Researcher: This site on aspartate 1-decarboxylase mixes exposed hydrophobic side chains with charged groups and a strand edge, so a binder must cover greasy surface without stranding polar atoms away from water.

The target is: MVDTPYRKMLAAKIHRATVTGADVNYEGSLTVPPELLVAAKIHPYESLHVWNVTRGTRLETYAIEGLPNSNDVCANGAAAHLIRPGDHVILAAYAMVPEADAATHKPRLIFVDDNNQLSHVGPEIAGPNLRSDSDDTHLVRSTEMTPDGQPLAEGC

The starting nanobody is: EVQLLESGGGEVQPGGSLRLSCAASGFTDDIIMWSWYRQAPGKQREWVSTIMRDGRTYYAESVKGRFTISRDNAKNTLYLQMSSLRAEDTAVYYCAANVIDEAGGRYTTYWGQGTLVTVKP

Backbone model:
């Protein structure tokens, strides 16, 4: 039997959670309400990538469960230097997917409200070219943003 | 039709035990999080315990070591075994189930009507 090649693929994404706490003095991790992790099929201690929409930073850490029905998404340890309360983040998990399954692989996409409560699970919306009919002026390229996530200039 | 029906409430002496049940019916999607809440007279509803679909359990600090949550998937029933009951445990106990509708992607919380637990002085 020939070994099947594997592809590292997005398995799940929690879209645009709001960071509620950061503490450099605790051990490194990202604390996440367990209902979000279950909905995303992310296990405790699983590797978790944090994409900070507000600051444009990225880091890899691991998931720790908070309490059910809390709104707390908390960065601990070294992660707290890159993430502050009020930041919006995307939490992403990856899996090694056999090549034979790659073409049919579907990531789980989890959406939350401003209080980190799960609102729905849905498909990925395509990038700006499919949104151009909405005239969405808040779409800014990463090279046009300040460190706190504000646009550098209003341009067309 | 989706229903959650609590039972097993009643009066008990301090230090006593009760077992609450919550029978689920009409669910077409898996319950990903199944919880007990309680509301004492004049107080806000508070979280008591949760069991996740994968079997992990969580408890409020006030009940750790005294209450045990479990589920029976064959009977589609949630349980709360309460022991070492105290006067402050007197409340209406509510069952809540969180479900993701896989087809539509909606996250919905269903509630039961409650069962009264009274711990006599």
């Amino acid at each position: 039997m020939v070994d099947t090649p594997y592809r590292k693929m997005l398995a799940a994404k929690i879209h645009r959670a709001t960071v509620t706490g950061a503490d450099v003095n605790y051990e490194g991790s990202l604390t996440v309400p367990p209902e979000l992790l279950v909905a995303a099929k992310i296990h405790p201690y699983e590797s978790l990538h944090v994409w900070n929409v507000t600051r444009g930073t990225r880091l890899e850490t691991y998931a720790i469960e908070g309490l059910p029905n809390s709104n707390d998404v908390c960065a601990n340890g070294a992660a707290a230097h890159l993430i502050r309360p009020g930041d919006h983040v995307i939490l992403a998990a990856y899996a090694m997917v056999p090549e034979a399954d790659a073409a049919t692989h579907k990531p789980r996409l989890i959406f939350v409200d401003d209080n980190n409560q799960l609102s729905h699970v849905g498909p990925e919306i395509a990038g700006p070219n499919l949104r151009s009919d909405s005239d969405d002026t808040h779409l800014v390229r990463s090279t046009e943003m300040t460190p706190d996530g504000q646009p550098l200039a209003e341009g067309c | 039709e989706v229903q959650l029906l609590e039972s097993g409430g009643g009066e008990v002496q301090p230090g006593g035990s009760l077992r609450l049940s919550c029978a689920a019916s009409g669910f077409t999607d898996d319950i990903i999080m199944w919880s007990w809440y309680r509301q004492a007279p004049g107080k806000q509803r508070e979280w008591v315990s949760t069991i996740m679909r994968d079997g992990r359990t969580y408890y409020a600090e006030s009940v750790k070591g005294r209450f045990t949550i479990s589920r029976d998937n064959a009977k589609n029933t949630l349980y709360l075994q309460m022991s070492s009951l105290r006067a402050e445990d007197t409340a209406v106990y509510y069952c809540a189930a969180n479900v993701i509708d896989e087809a539509g992607g909606r996250y919905t919380t269903y509630w039961g009507q409650g069962t009264l637990v009274t711990v006599k002085p």

Numbering runs sequentially along each chain, without an antibody scheme. How do they meet?

Modeller: All structures and outcomes here are computer predictions, with nothing measured at the bench. The binder's Met33 and Met52 lie against a target helix bearing Pro34, Glu35 and Val38. Its Arg56 and Tyr58 bond to target Glu65, while its Tyr37, Trp47 and Thr50 meet the following loop. CDR3 reaches the target's Leu118 to Val121 stretch.

Researcher: Does the first step, lysine in place of Met33 and threonine in place of Asp54, strengthen binding?

Modeller: Yes, predicted binding strengthens greatly, and this becomes the current lead. Methionine only rests against target Glu35. Lysine keeps that contact and adds a salt bridge to it, plus a hydrogen bond to target Asn69. The binder's Ile32 and Arg53 also reach target Val38, which Thr54 grazes. Charge pairing plausibly helps, but either mutation could contribute.

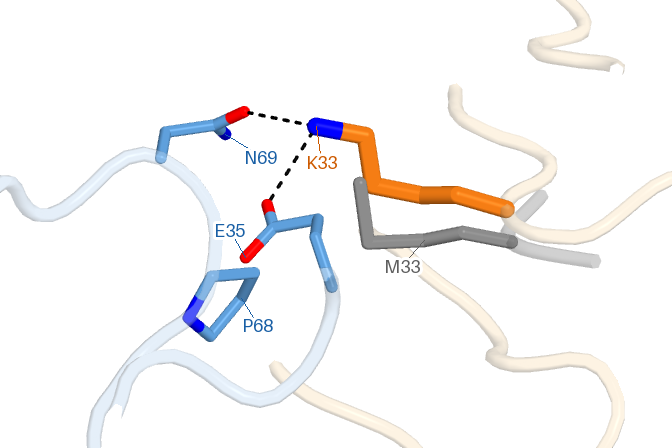
Lysine in place of Met33 beside target Glu35 and Asn69, with the old side chain gray, the new orange and target residues blue. Dashes in these pictures mark polar contacts in a single prediction; the text follows the consensus of the predictions, so the two can differ.

Researcher: How do asparagine in place of Lys33 and phenylalanine in place of Tyr107 alter recognition?

Modeller: Predicted recognition worsens sharply, so the current lead stays. Asparagine cannot form the salt bridge to target Glu35, and phenylalanine removes a hydroxyl from the ring lying on target Leu118 and Ser119. The variant cannot be placed reliably, so its contacts are unknown.

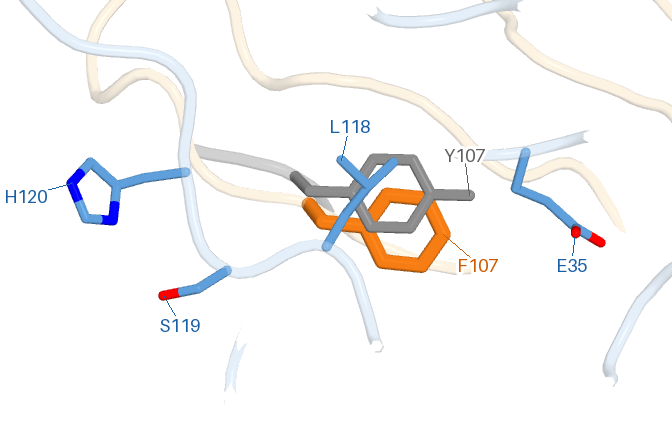
Phenylalanine in place of Tyr107, near target Leu118 and Ser119.

Researcher: Could phenylalanine in place of Thr50, asparagine in place of Tyr58, tryptophan in place of Ile100 and glutamine in place of Gly105 give a tighter hold?

Modeller: No, the expected hold is far looser, and all are dropped. No dependable arrangement emerges. In the current lead, Thr50 touches target Pro68 and Ile100 touches target Ala39 and Val121, so large rings might crowd those spots.

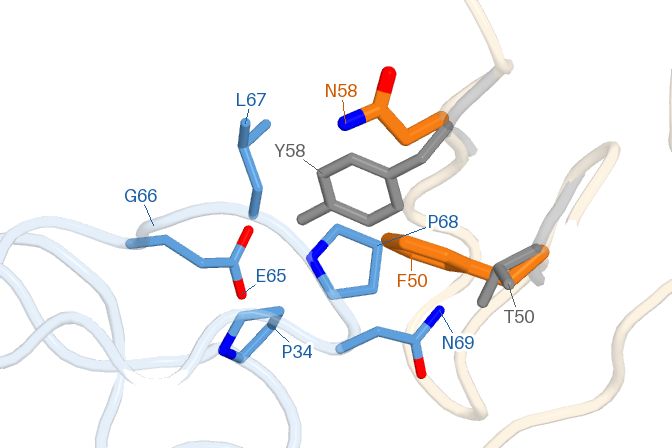
Asparagine in place of Tyr58 and phenylalanine in place of Thr50, overlaid on the earlier pose near target Glu65 and Pro68.

Researcher: Do tryptophan in place of Tyr58 and leucine in place of Tyr107 strengthen binding?

Modeller: No, modelled binding weakens, and neither is kept. Tryptophan lies against target Glu65 without tyrosine's hydrogen bond. Leucine preserves the backbone bond to target Ser119 but loses the packing there. Either loss may matter.

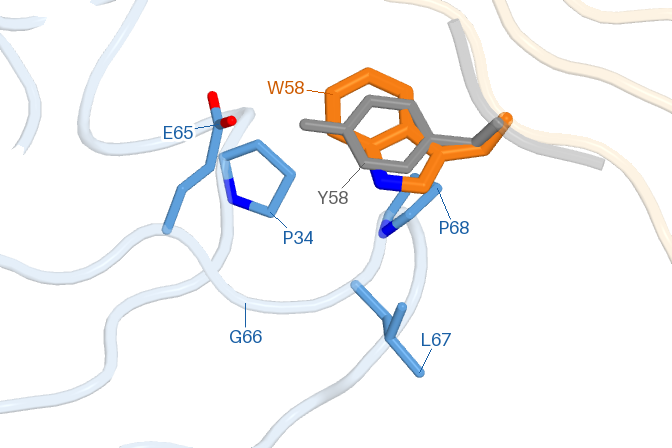
Tryptophan in place of Tyr58, near target Pro34, Glu65 and Pro68.

Researcher: What happens to recognition with histidine in place of both Arg53 and Tyr107?

Modeller: It is predicted to worsen greatly, so both are discarded. His53 loses arginine's hydrogen bond to the backbone of target Val38. His107 retains tyrosine's contacts and even adds a bond to the backbone of target Leu118. The contacts do not readily explain so large a drop.

Researcher: And could a separate step, arginine in place of Lys33 with methionine in place of Gly105, tighten the hold?

Modeller: No, the computed hold is far looser, with no trustworthy placement, and the current lead stands. Arginine keeps the positive charge but is bulkier. Gly105 bonds backbone to backbone with target Val121, and a side chain may hinder that geometry.

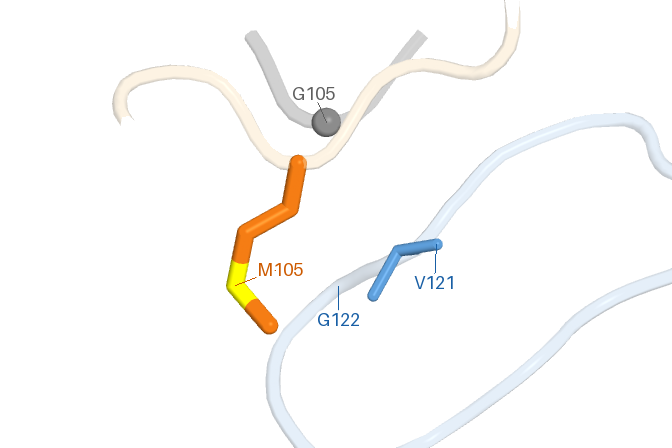
Methionine in place of Gly105, near target Val121 and Gly122.

Researcher: Taking the double histidine variant as the step that follows this one, does it change contacts elsewhere?

Modeller: Despite its much poorer predicted recognition, the binder's Ile32 gains contact with target Leu118 and its Tyr37 bonds to target Asn69. Added contacts need not mean a better design.

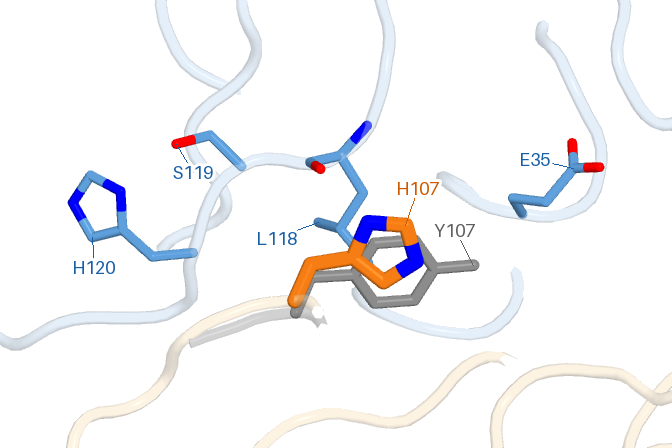
Histidine in place of Tyr107, near target Leu118 and Ser119.

Researcher: Do glycine in place of Asp29 and glutamate in place of Asp30 strengthen binding?

Modeller: Yes, predicted binding strengthens, making this the current lead. Neither aspartate has a lasting target contact, nor does Gly29. Glu30 forms a salt bridge with target Arg108, probably because its extra methylene supplies the reach. The binder's Ile32 also settles against target Glu35 and Ala39.

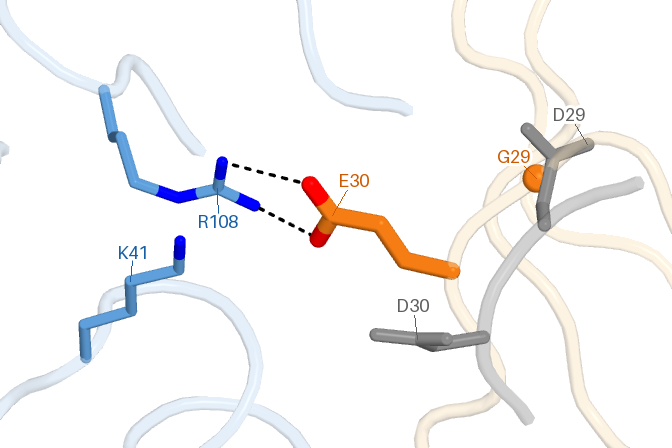
Glutamate in place of Asp30 and glycine in place of Asp29, with target Lys41 and Arg108.

Researcher: How do glutamate in place of Arg53, lysine in place of Arg56, valine in place of Tyr58 and glutamine in place of Arg106 alter recognition?

Modeller: Modelled recognition is about unchanged, so the current lead stays. Glu53 loses the bond to target Val38, and Val58 the bond to target Glu65. Lys56 keeps the Glu65 salt bridge and adds a bond to target Gly66's backbone, while Gln106 remains peripheral. The binder's Glu30 also pairs with target Lys41. Gains may offset losses.

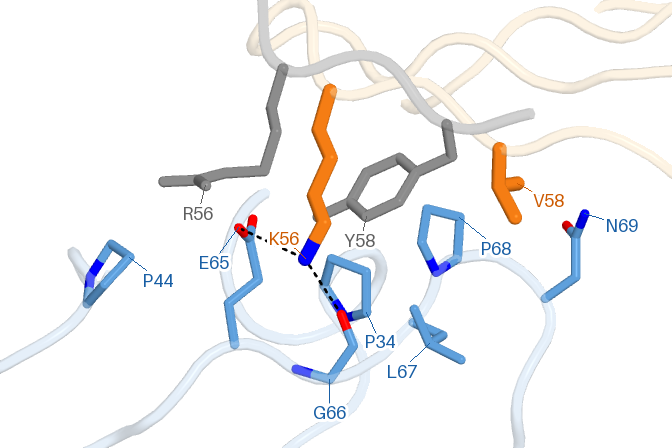
Valine in place of Tyr58 and lysine in place of Arg56, near target Glu65, Gly66 and Pro68.

Researcher: Could threonine in place of Ile32 and phenylalanine in place of Tyr58 give a tighter hold?

Modeller: No, the expected hold is looser, and neither carries forward. Smaller, more polar threonine gives up most of isoleucine's packing on the target helix, and phenylalanine lacks the hydroxyl that bonds to target Glu65. The salt bridge to target Arg108 also disappears.

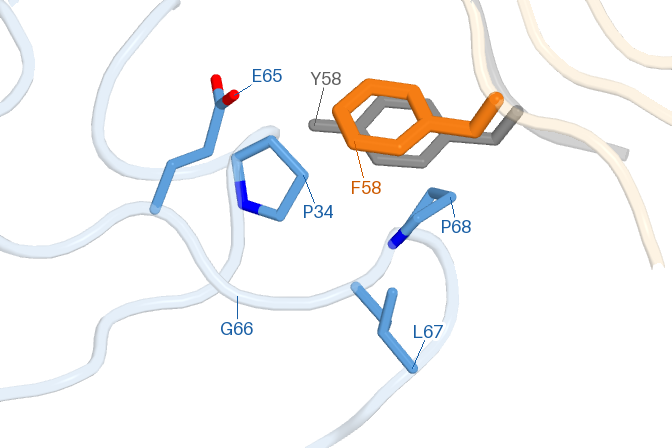
Phenylalanine in place of Tyr58, near target Glu65 and Pro68.

Researcher: Does asparagine in place of both Arg53 and Tyr107 strengthen binding?

Modeller: No, computed binding weakens, so the current lead remains. Asn53 only brushes target Val38. Asn107 gains a bond to target Leu118's backbone but stops packing against Ser119, so a small amide may cover this stretch less well than tyrosine.

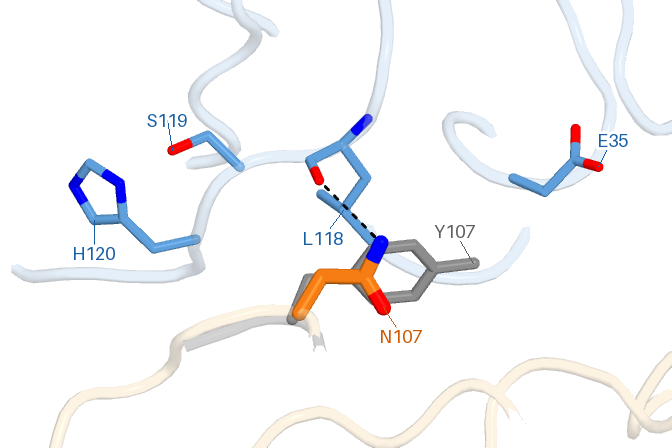
Asparagine in place of Tyr107, near target Leu118 and Ser119.

Researcher: How does recognition respond to asparagine in place of Thr28, alanine in place of Lys33, serine in place of Ala103 and threonine in place of Gly104?

Modeller: It worsens in the prediction, and the set is dropped. Alanine reaches neither Glu35 nor Asn69 on the target. That is the likeliest cause, since the other positions have little or no target contact before or after.

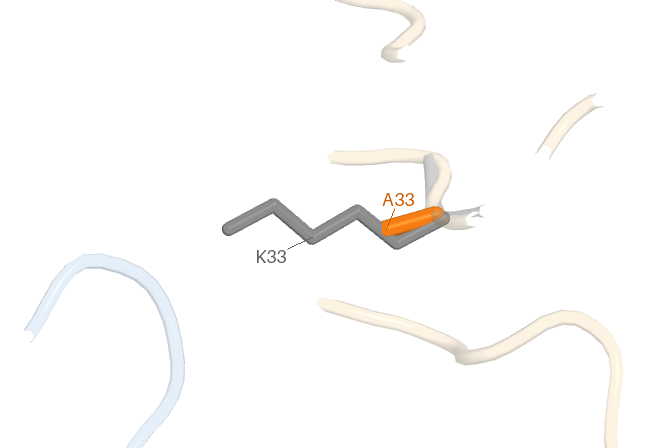
Alanine in place of Lys33, with the old binder laid onto the new pose and no target residue close enough to draw.

Researcher: Could serine in place of Arg53, leucine in place of Thr57, proline in place of Asp101 and leucine in place of Gly105 tighten the hold?

Modeller: No, the predicted hold is much looser, and none is kept. Leu105 loses glycine's backbone bond to target Val121, and Ser53 loses the bond to target Val38. Leu57 makes no steady contact. Pro101 only skims the target but could distort CDR3.

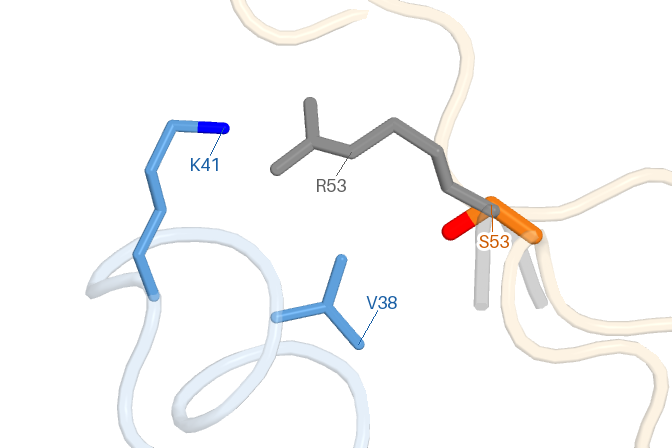
Serine in place of Arg53, near target Val38 and Lys41.

Researcher: Do leucine in place of Ile31, methionine in place of Trp34, serine in place of Arg53 and threonine in place of Gly104 strengthen binding?

Modeller: Yes, modelled binding strengthens, and this becomes the current lead. The contacts do not explain why: binder positions 31 and 34 have no steady partner, 104 still only grazes target Val121, and Ser53 gives up the bond to target Val38. Arg53 thus appears dispensable, suggesting that earlier setbacks involving it owe more to the accompanying mutations.

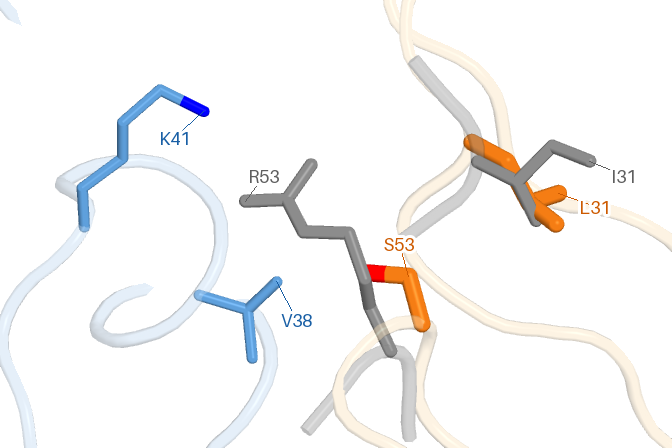
Serine in place of Arg53 and leucine in place of Ile31, with target Val38 and Lys41.

Researcher: How do tyrosine in place of Lys33 and phenylalanine in place of Thr104 alter recognition?

Modeller: Predicted recognition is far worse, so the current lead stays. Tyrosine touches target Glu35 without the salt bridge or the bond to Asn69, and Phe104 remains marginal. The binder's Ile32 and Thr50 also lose some packing, perhaps because added bulk shifts the fit.

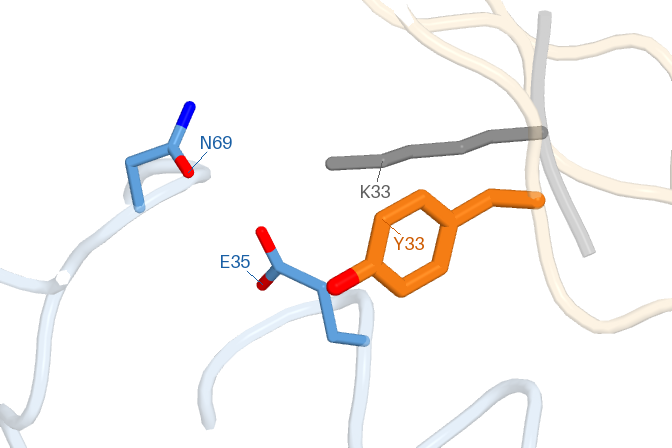
Tyrosine in place of Lys33, near target Glu35 and Asn69.

Researcher: Could lysine in place of Ile32 and serine in place of Arg106 give a tighter hold?

Modeller: No, the computed hold is far looser, and both are dropped. Lys32 scarcely meets target Val38 and Ala39, and the salt bridge to target Arg108 goes. Binder position 106 is peripheral either way, so a charge facing that hydrophobic patch is the likelier problem.

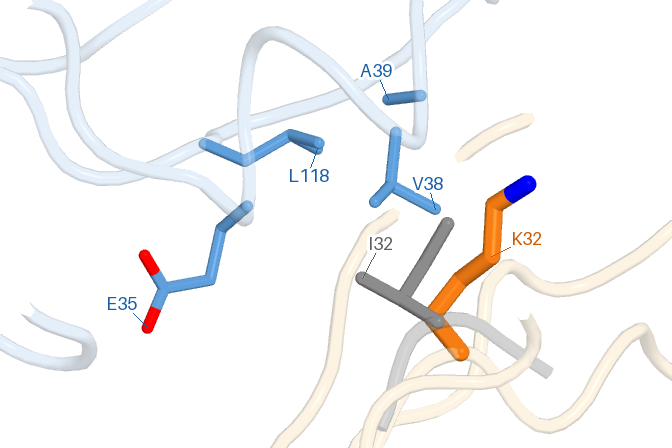
Lysine in place of Ile32, near target Glu35, Val38 and Ala39.

Researcher: Do methionine in place of Lys33, phenylalanine in place of Tyr58, glutamate in place of Asp101 and tyrosine in place of Glu102 strengthen binding?

Modeller: No, predicted binding stays roughly where it is, and the current lead is retained. Met33 and Phe58 lie against target Glu35 and Glu65 respectively, without the polar bonds, while binder positions 101 and 102 still have no steady contact. Those bonds therefore seem not to be essential here, although unseen compensation is possible.

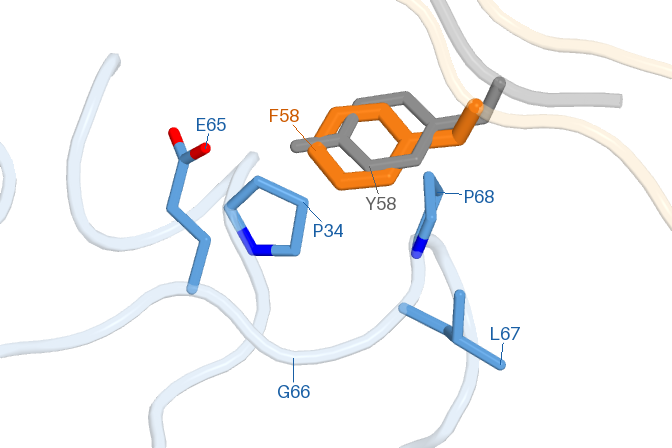
Phenylalanine in place of Tyr58, beside target Pro34, Glu65 and Pro68.

Researcher: Which design is best overall?

Modeller: The current lead, whose interface is confidently modelled and whose predicted binding is far better than at the start. It carries Gly29, Glu30, Leu31, Lys33, Met34, Ser53, Thr54 and Thr104.

Its sequence is: EVQLLESGGGEVQPGGSLRLSCAASGFTGELIKMSWYRQAPGKQREWVSTIMSTGRTYYAESVKGRFTISRDNAKNTLYLQMSSLRAEDTAVYYCAANVIDEATGRYTTYWGQGTLVTVKP

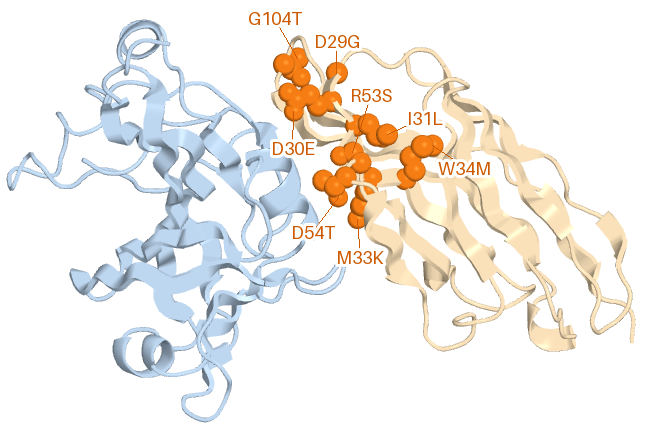
The final complex, with the target pale blue, the binder pale orange and side chains differing from the start as orange spheres.

Researcher: What does this target want from a binder?

Modeller: Along the target helix, the predictions favor hydrophobic packing from Ile32 and Met52, with a long, slender side chain at binder position 33. Lysine there complements target Glu35, though methionine can serve. They also favor Glu30 reaching target Arg108, and a positive charge at binder position 56 facing target Glu65. The binder's Tyr58 bonds there too, but is replaceable in some combinations. In CDR3, they favor Ile100 for packing, with Gly105 and Tyr107 bonding to the backbone of the target strand.

They disfavor polar residues at binder position 32, short or bulky ones at 33, and replacements for Gly105 or Tyr107. Because every step combines mutations, each of these preferences remains an inference.